# Designing a minibinder against ABRACL

The target is the Costars family protein ABRACL, from Amniota.

Target sequence: MNVEHEVNLLVEEIHRLGSKNADGKLSVKFGVLFQDDRCANLFEALVGTLKAAKRRKIVTYAGELLLQGVHDDVDIVLLQD

Starting binder sequence: GEEEIFERLMRFFEKYFEKYRDEFEKVRDRISYRNIIRALLDLILADDDDDDDDFDIDDYDADELRRIEREYEDEFERFIERLMRR

Here is the predicted structure of the unmutated complex.
């Protein structure tokens, strides 16, 4: 899998699906990304791509592992465009 | 063969399960062993770690790895159950 390519796609999807938070940064719920039909077709490993993006400081979110149905309300905040 | 891939994939599952054991334990009542296996496979497929001991996951097609996981599904579930009991 090309992780860098999927991270770039992730940024685009956050722009599409997100809205600005109180700090003026784009934010989207994990559940929104996971449930979106387009994201389902784009990402082979969404949770892994999110982890890679966090390590690269492109996004931030609370916790170490995002699980469907458990962490749907966790905010994914875009740090870089 | 397939059995060698299965055994190596089990080692990766154990590695990533132990790395995230506390997270899985927090949600034990809300998540199935199959969901744990899916999450581990997701993490393994997205891993850009350059660990070159005996096995390079990038040498294998993601569809082939998913097929192996499905074929040995009962074995993986029993394996995860044992890890959860520790």
């Amino acid at each position: 899998m090309n992780v860098e390519h999927e991270v770039n796609l992730l940024v685009e999807e956050i722009h599409r699906l997100g809205s600005k938070n109180a700090d003026g940064k784009l934010s989207v719920k994990f559940g929104v990304l996971f449930q979106d039909d387009r994201c389902a077709n784009l990402f082979e490993a969404l949770v892994g791509t999110l982890k890679a993006a966090k390590r690269r400081k492109i996004v931030t979110y609370a916790g170490e592992l995002l699980l469907q149905g458990v962490h749907d309300d966790v905010d994914i905040v875009l740090l870089q465009d | 063969g397939e059995e060698e891939i299965f055994e190596r994939l089990m080692r990766f599952f154990e590695k990533y399960f132990e790395k995230y054991r506390d997270e899985f334990e927090k949600v034990r009542d809300r998540i199935s062993y199959r969901n744990i296996i899916r999450a581990l496979l997701d993490l393994i497929l997205a891993d850009d770690d350059d660990d070159d001991d005996d096995f390079d996951i990038d040498d294998y097609d993601a569809d082939e790895l998913r097929r192996i996981e499905r074929e040995y599904e009962d074995e993986f579930e029993r394996f995860i159950e044992r890890l959860m009991r520790r």

All the structures and binding outcomes here come from computation, and none has been measured.

## The second helix at position 43

The first mutant puts methionine in place of the binder's Leu43, and predicted affinity holds steady. Neither version settles into a reliable position on the target, so there are no contacts to compare. The starting sequence remains the working design.

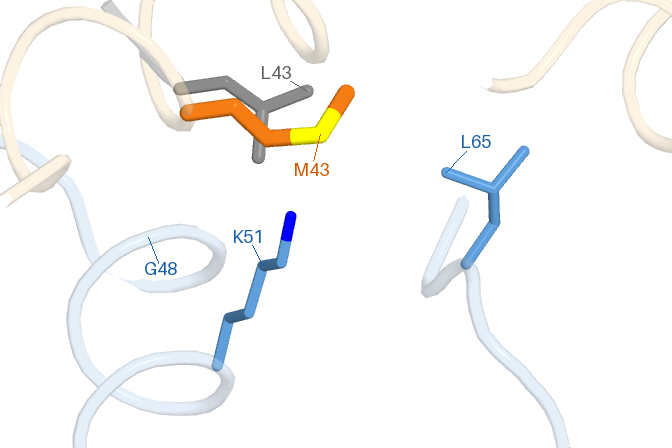
Methionine in place of Leu43 near target Gly48, Lys51 and Leu65, with the old side chain gray, the new one orange and target residues blue. These views use one predicted model apiece and draw its polar contacts as dashes; a bond that most other predictions lack is treated as absent in the text.

After a swap to tryptophan at the same position, the binder is predicted to bind more loosely. The large ring may be harder to accommodate than leucine or methionine, but with the binding mode still uncertain, that is a guess. Leu43 stays.

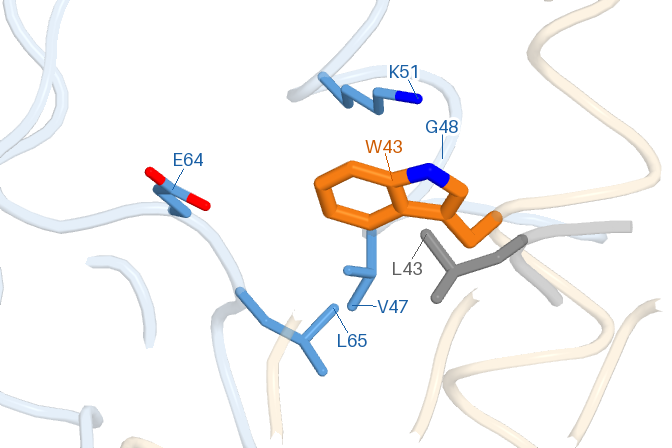
Tryptophan in place of Leu43, with target Val47, Gly48, Lys51, Glu64 and Leu65.

## The first helix and the acidic loop

What leucine in place of Phe24 produces is tighter predicted binding. The model now places the binder with confidence, and Leu24, in the first helix, rests against the target's Leu65 and Leu67. A smaller aliphatic side chain may fit this hydrophobic loop better than a rigid ring does. This mutant becomes the working design.

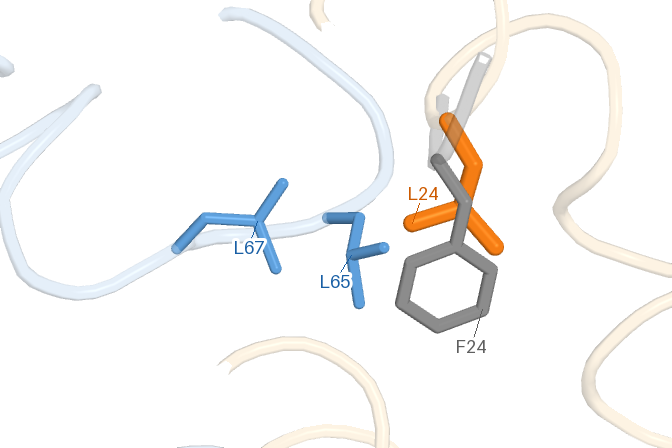
Leucine in place of Phe24, with target Leu65 and Leu67.

With glutamate in place of Asp48, in the binder's acidic loop, computed affinity rises. Aspartate already forms salt bridges with the target's Arg55 and Arg56. Glutamate keeps them and also packs against target Val3, so its extra methylene seems to add reach and nonpolar contact without giving up the charge. The swap is carried forward.

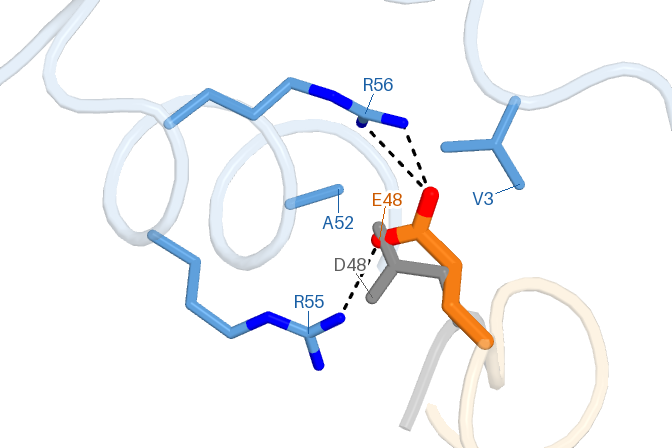
Glutamate in place of Asp48, with target Val3, Ala52, Arg55 and Arg56.

## Positions 66 and 12

After methionine replaces Arg66 in the third helix, the binder is expected to bind as before. Arginine's hydrogen bond to the backbone of target Glu44 gives way to simple packing on that residue. Elsewhere, binder Asn35 gains a hydrogen bond to the backbone of target Gln68, while binder Glu48 loses its salt bridge to Arg55. These changes may cancel, and Arg66 stays.

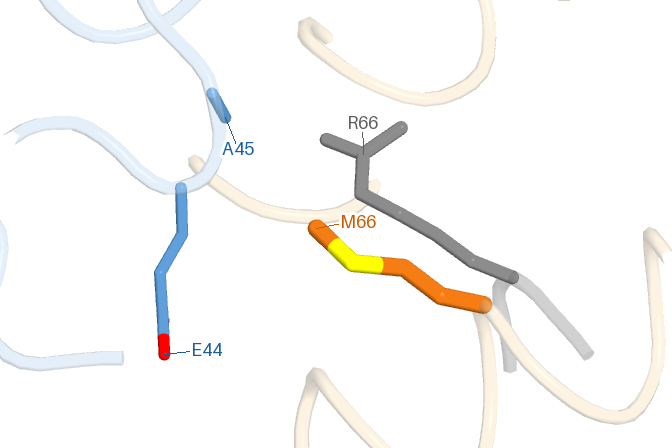
Methionine in place of Arg66, with target Glu44 and Ala45.

Leucine in place of Phe12 produces no real change in predicted binding. Neither side chain makes lasting contact with the target from this part of the first helix, which probably explains the indifference. The working design keeps Phe12.

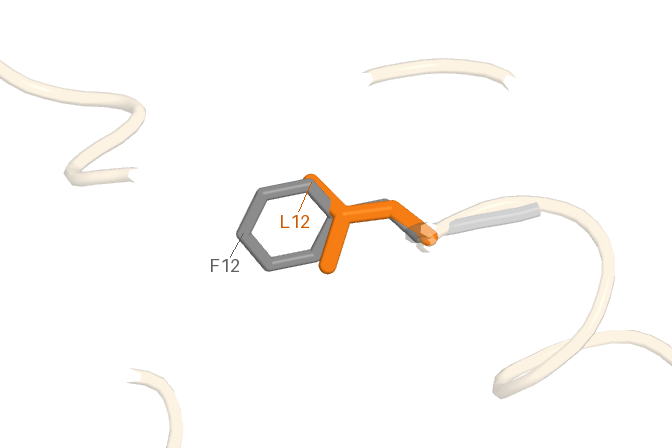
Leucine in place of Phe12, with no target residue close enough to draw.

## The second helix at positions 46 and 38

The next mutant has glycine in place of Ala46, and modelled affinity falls sharply. Alanine sits against the target's Gly48, whereas glycine only grazes that residue, Met1 and Val3. Binder Asp42 also loses its hydrogen bond to the backbone of target Val47, and binder Leu24 comes off Leu67. Removing the methyl group plausibly costs both packing and helix stability, and the swap is dropped.

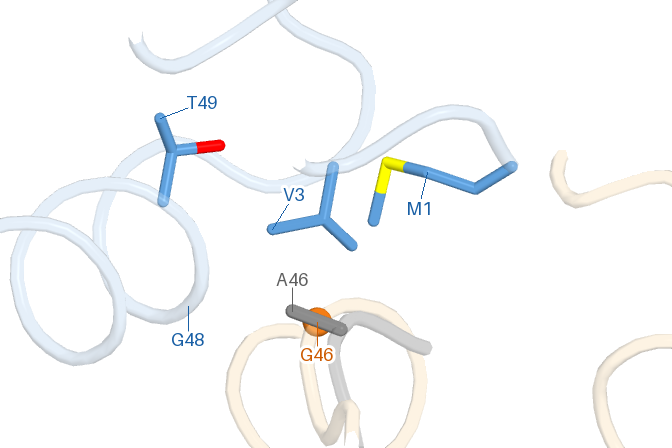
Glycine in place of Ala46, with target Met1, Val3, Gly48 and Thr49.

After a swap to arginine at position 46, the binder is predicted to bind about as well as with alanine. Arginine preserves the packing on target Gly48, adds Ala45, and forms salt bridges with the target's Glu6 and Glu44. A long, helix-friendly residue apparently fits, though exposed salt bridges often repay little more than the cost of shedding water. Ala46 stays.

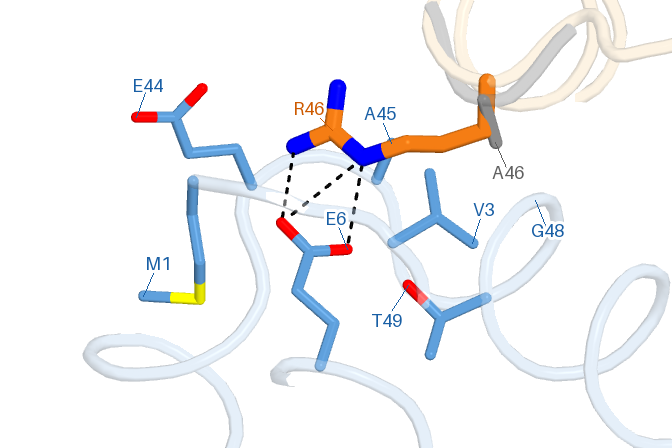
Arginine in place of Ala46, with target Met1, Val3, Glu6, Glu44, Ala45, Gly48 and Thr49.

What methionine in place of Arg38 gives is essentially unaltered binding in the model. Arginine only brushes target Gln68 here, and methionine makes no lasting contact, so there seems little to lose. Binder Leu24 also slips off target Leu67, at no evident cost. Arg38 is retained.

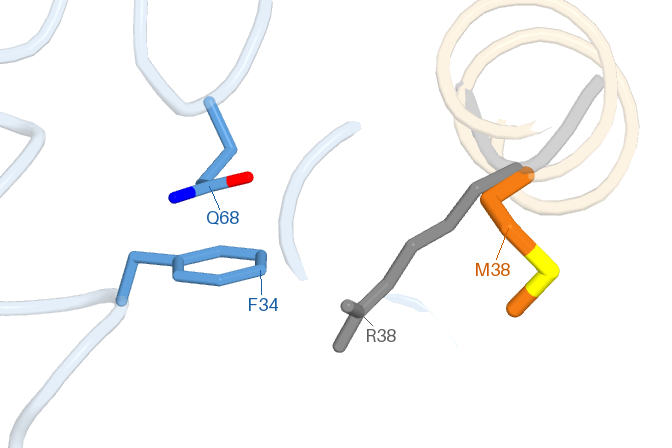
Methionine in place of Arg38, with target Phe34 and Gln68.

## Around the target's Leu67

With isoleucine in place of Val27, in the first helix, predicted affinity falls. Valine packs against target Val70, and isoleucine reaches Leu67 as well. However, binder Leu24 loses its contact with Leu67, and binder Glu48 its salt bridge to Arg55. The added bulk may shift how the binder sits, so the working design keeps valine.

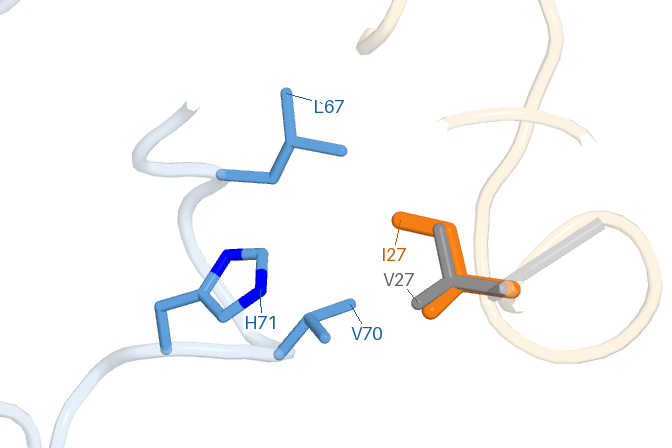
Isoleucine in place of Val27, with target Leu67, Val70 and His71.

After valine replaces Ile36 in the second helix, the binder is predicted to bind tighter. Isoleucine has no persistent target contact, and valine only just reaches target Leu67. Binder Asn35 gains a hydrogen bond to the backbone of target Gln68, while the binder's Leu24 and Ile31 stop packing on Leu67. The smaller residue may let the helix settle against this loop, though the contacts don't fully explain the gain. This mutant is the new working design.

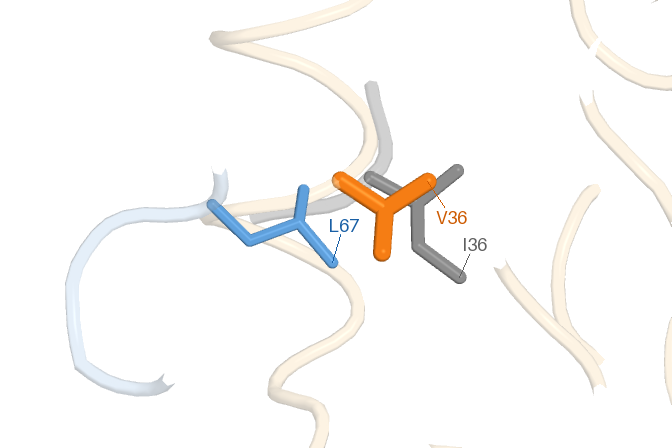
Valine in place of Ile36, with target Leu67.

## The binder's long loop and the faces of its helices

Serine in place of Asp58 produces about the same computed binding. Neither residue engages the target steadily, which suggests that this charge in the binder's loop matters little, unlike the arginine-facing position 48, where a charge has direct partners. Asp58 stays.

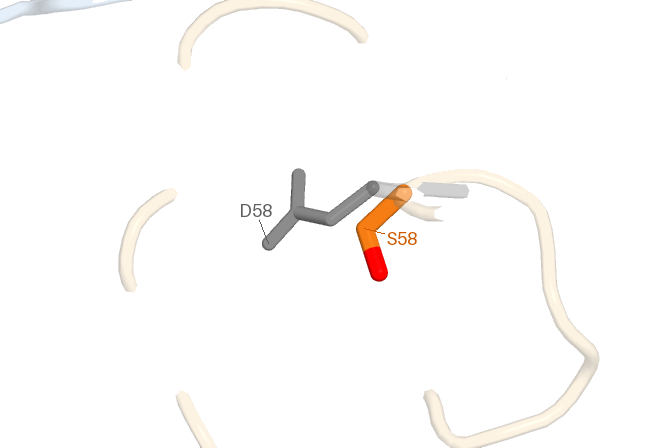
Serine in place of Asp58, with no target residue close enough to draw.

Next the second helix gets isoleucine in place of Ala39, and predicted affinity drops steeply. Alanine lies in light contact with the target's Val47, Leu65, Leu66 and Leu67, while isoleucine packs firmly on Val47 and Leu67. Binder Tyr20 trades its packing on target Glu64 for Lys51, and binder Asp42 gains a hydrogen bond to the backbone of target Gly48. Meanwhile binder Val27 leaves target Val70, and the Asn35 bond to Gln68 breaks. It looks as though isoleucine wedges the surfaces out of register, and it is not kept.

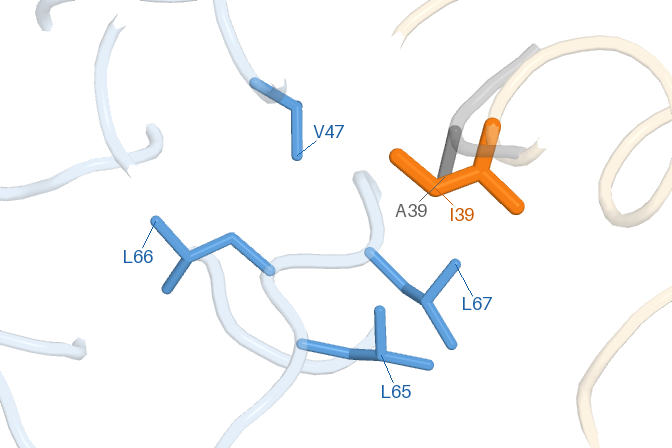
Isoleucine in place of Ala39, with target Val47, Leu65, Leu66 and Leu67.

After arginine replaces Asp63 in the third helix, the binder is expected to bind much as it did. Aspartate has no stable target contact, whereas arginine forms a salt bridge with target Glu44, and binder Arg38 picks up packing on target Phe34. As with arginine at 46, pairing with Glu44 brings no clear benefit, so Asp63 remains.

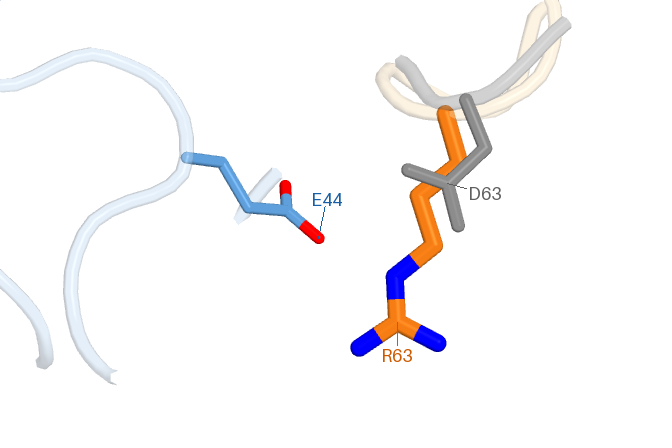
Arginine in place of Asp63, with target Glu44.

What valine in place of Ile57 yields is unaltered predicted binding. Neither version of this loop residue holds a contact with the target. Binder Val36 packs more closely on target Leu67, apparently to little effect, and Ile57 stays.

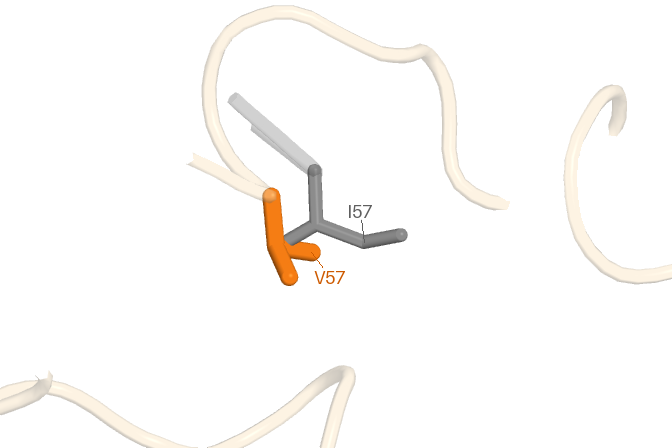
Valine in place of Ile57, with no target residue close enough to draw.

With asparagine in place of Ala46, modelled affinity falls a long way. Asparagine still packs on target Gly48, so the local contact doesn't account for it. Farther off, binder Lys19 comes close to the like-charged target Lys51 and binder Glu23 loses its packing on target Glu64, although binder Tyr20 gains a hydrogen bond to Glu64 and binder Val36 packs on Leu67. Helix preference would fit every variant here, since alanine and arginine favor helices while glycine and asparagine do not. Alanine is kept.

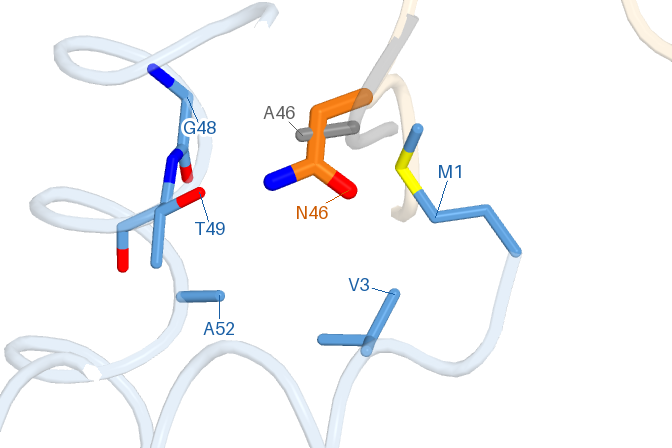
Asparagine in place of Ala46, with target Met1, Val3, Gly48, Thr49 and Ala52.

After valine replaces Ala39, the binder is expected to bind more loosely. Valine turns alanine's light touch into packing on the target's Val47, Leu65 and Leu67, and binder Arg38 gains target Phe34, but binder Leu43 loses its hold on Val47. The penalty grows from valine to the larger isoleucine, which suggests there is little room for a branched side chain. Ala39 stays.

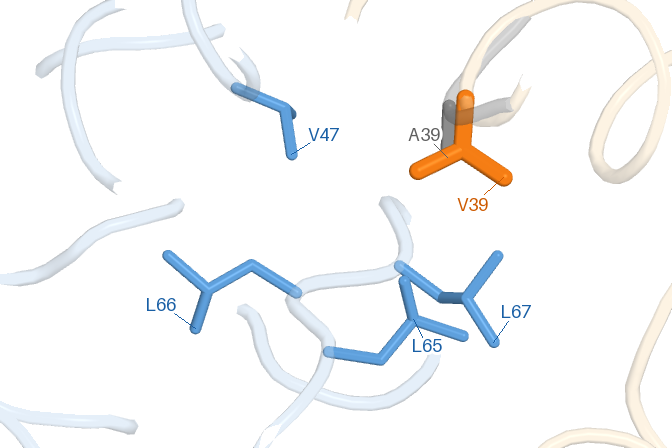
Valine in place of Ala39, with target Val47, Leu65, Leu66 and Leu67.

Methionine in place of Arg66, now in the design carrying Val36, again produces about the same predicted binding. The hydrogen bond to the backbone of target Glu44 is lost, and methionine only skims that residue. The bond therefore seems dispensable, and the working design is unchanged.

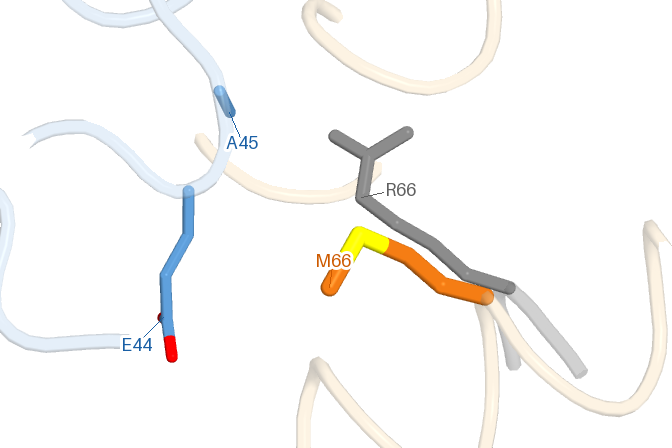
Methionine in place of Arg66 in the Val36 design, with target Glu44 and Ala45.

## The whole interface

The best design carries leucine in place of Phe24, valine in place of Ile36 and glutamate in place of Asp48. It is predicted to bind far better than the start, with a confidently modelled interface.

Final binder sequence: GEEEIFERLMRFFEKYFEKYRDELEKVRDRISYRNVIRALLDLILADEDDDDDDFDIDDYDADELRRIEREYEDEFERFIERLMRR

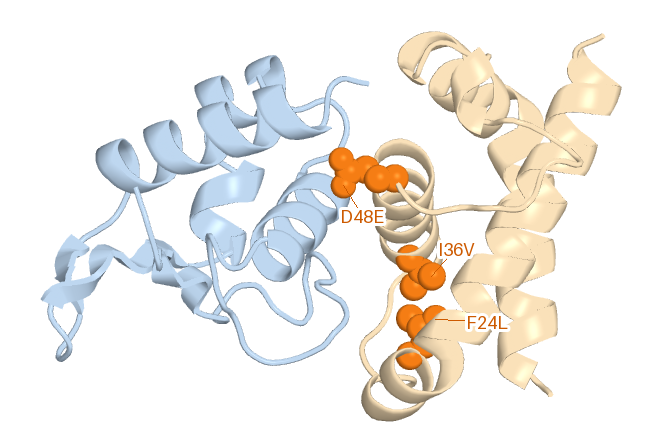
The final complex, with the target pale blue, the binder pale orange and the side chains that differ from the start as orange spheres.

The predictions favor modestly sized hydrophobic residues around the target's loop from Glu64 to Val70. The binder's Leu24 packs on Leu65 and its Val27 on Val70, with valine preferred to isoleucine at both 27 and 36. Around them, binder Tyr20 and Glu23 lie against Glu64 and Leu65, and Tyr20 hydrogen bonds to target Lys51. Binder Arg30 bonds to the backbone of Val70, and binder Asn35 and Arg38 bond to Gln68.

Along the binder's second helix, Asp42 hydrogen bonds to the backbone of target Leu46 and Val47, and Leu43 packs on target Val47 and Lys51. The models prefer alanine at 39 and a helix-favoring residue at 46, against target Gly48. At binder position 48 they favor glutamate, which reaches the target's Val3 as well as Arg55 and Arg56.

The swaps to avoid, by these predictions, are branched residues at 39, glycine or asparagine at 46, extra bulk at 27, phenylalanine at 24 and probably tryptophan at 43. Added salt bridges to target Glu44, and the swaps tried at binder positions 12, 38, 57, 58 and 66, make little computed difference.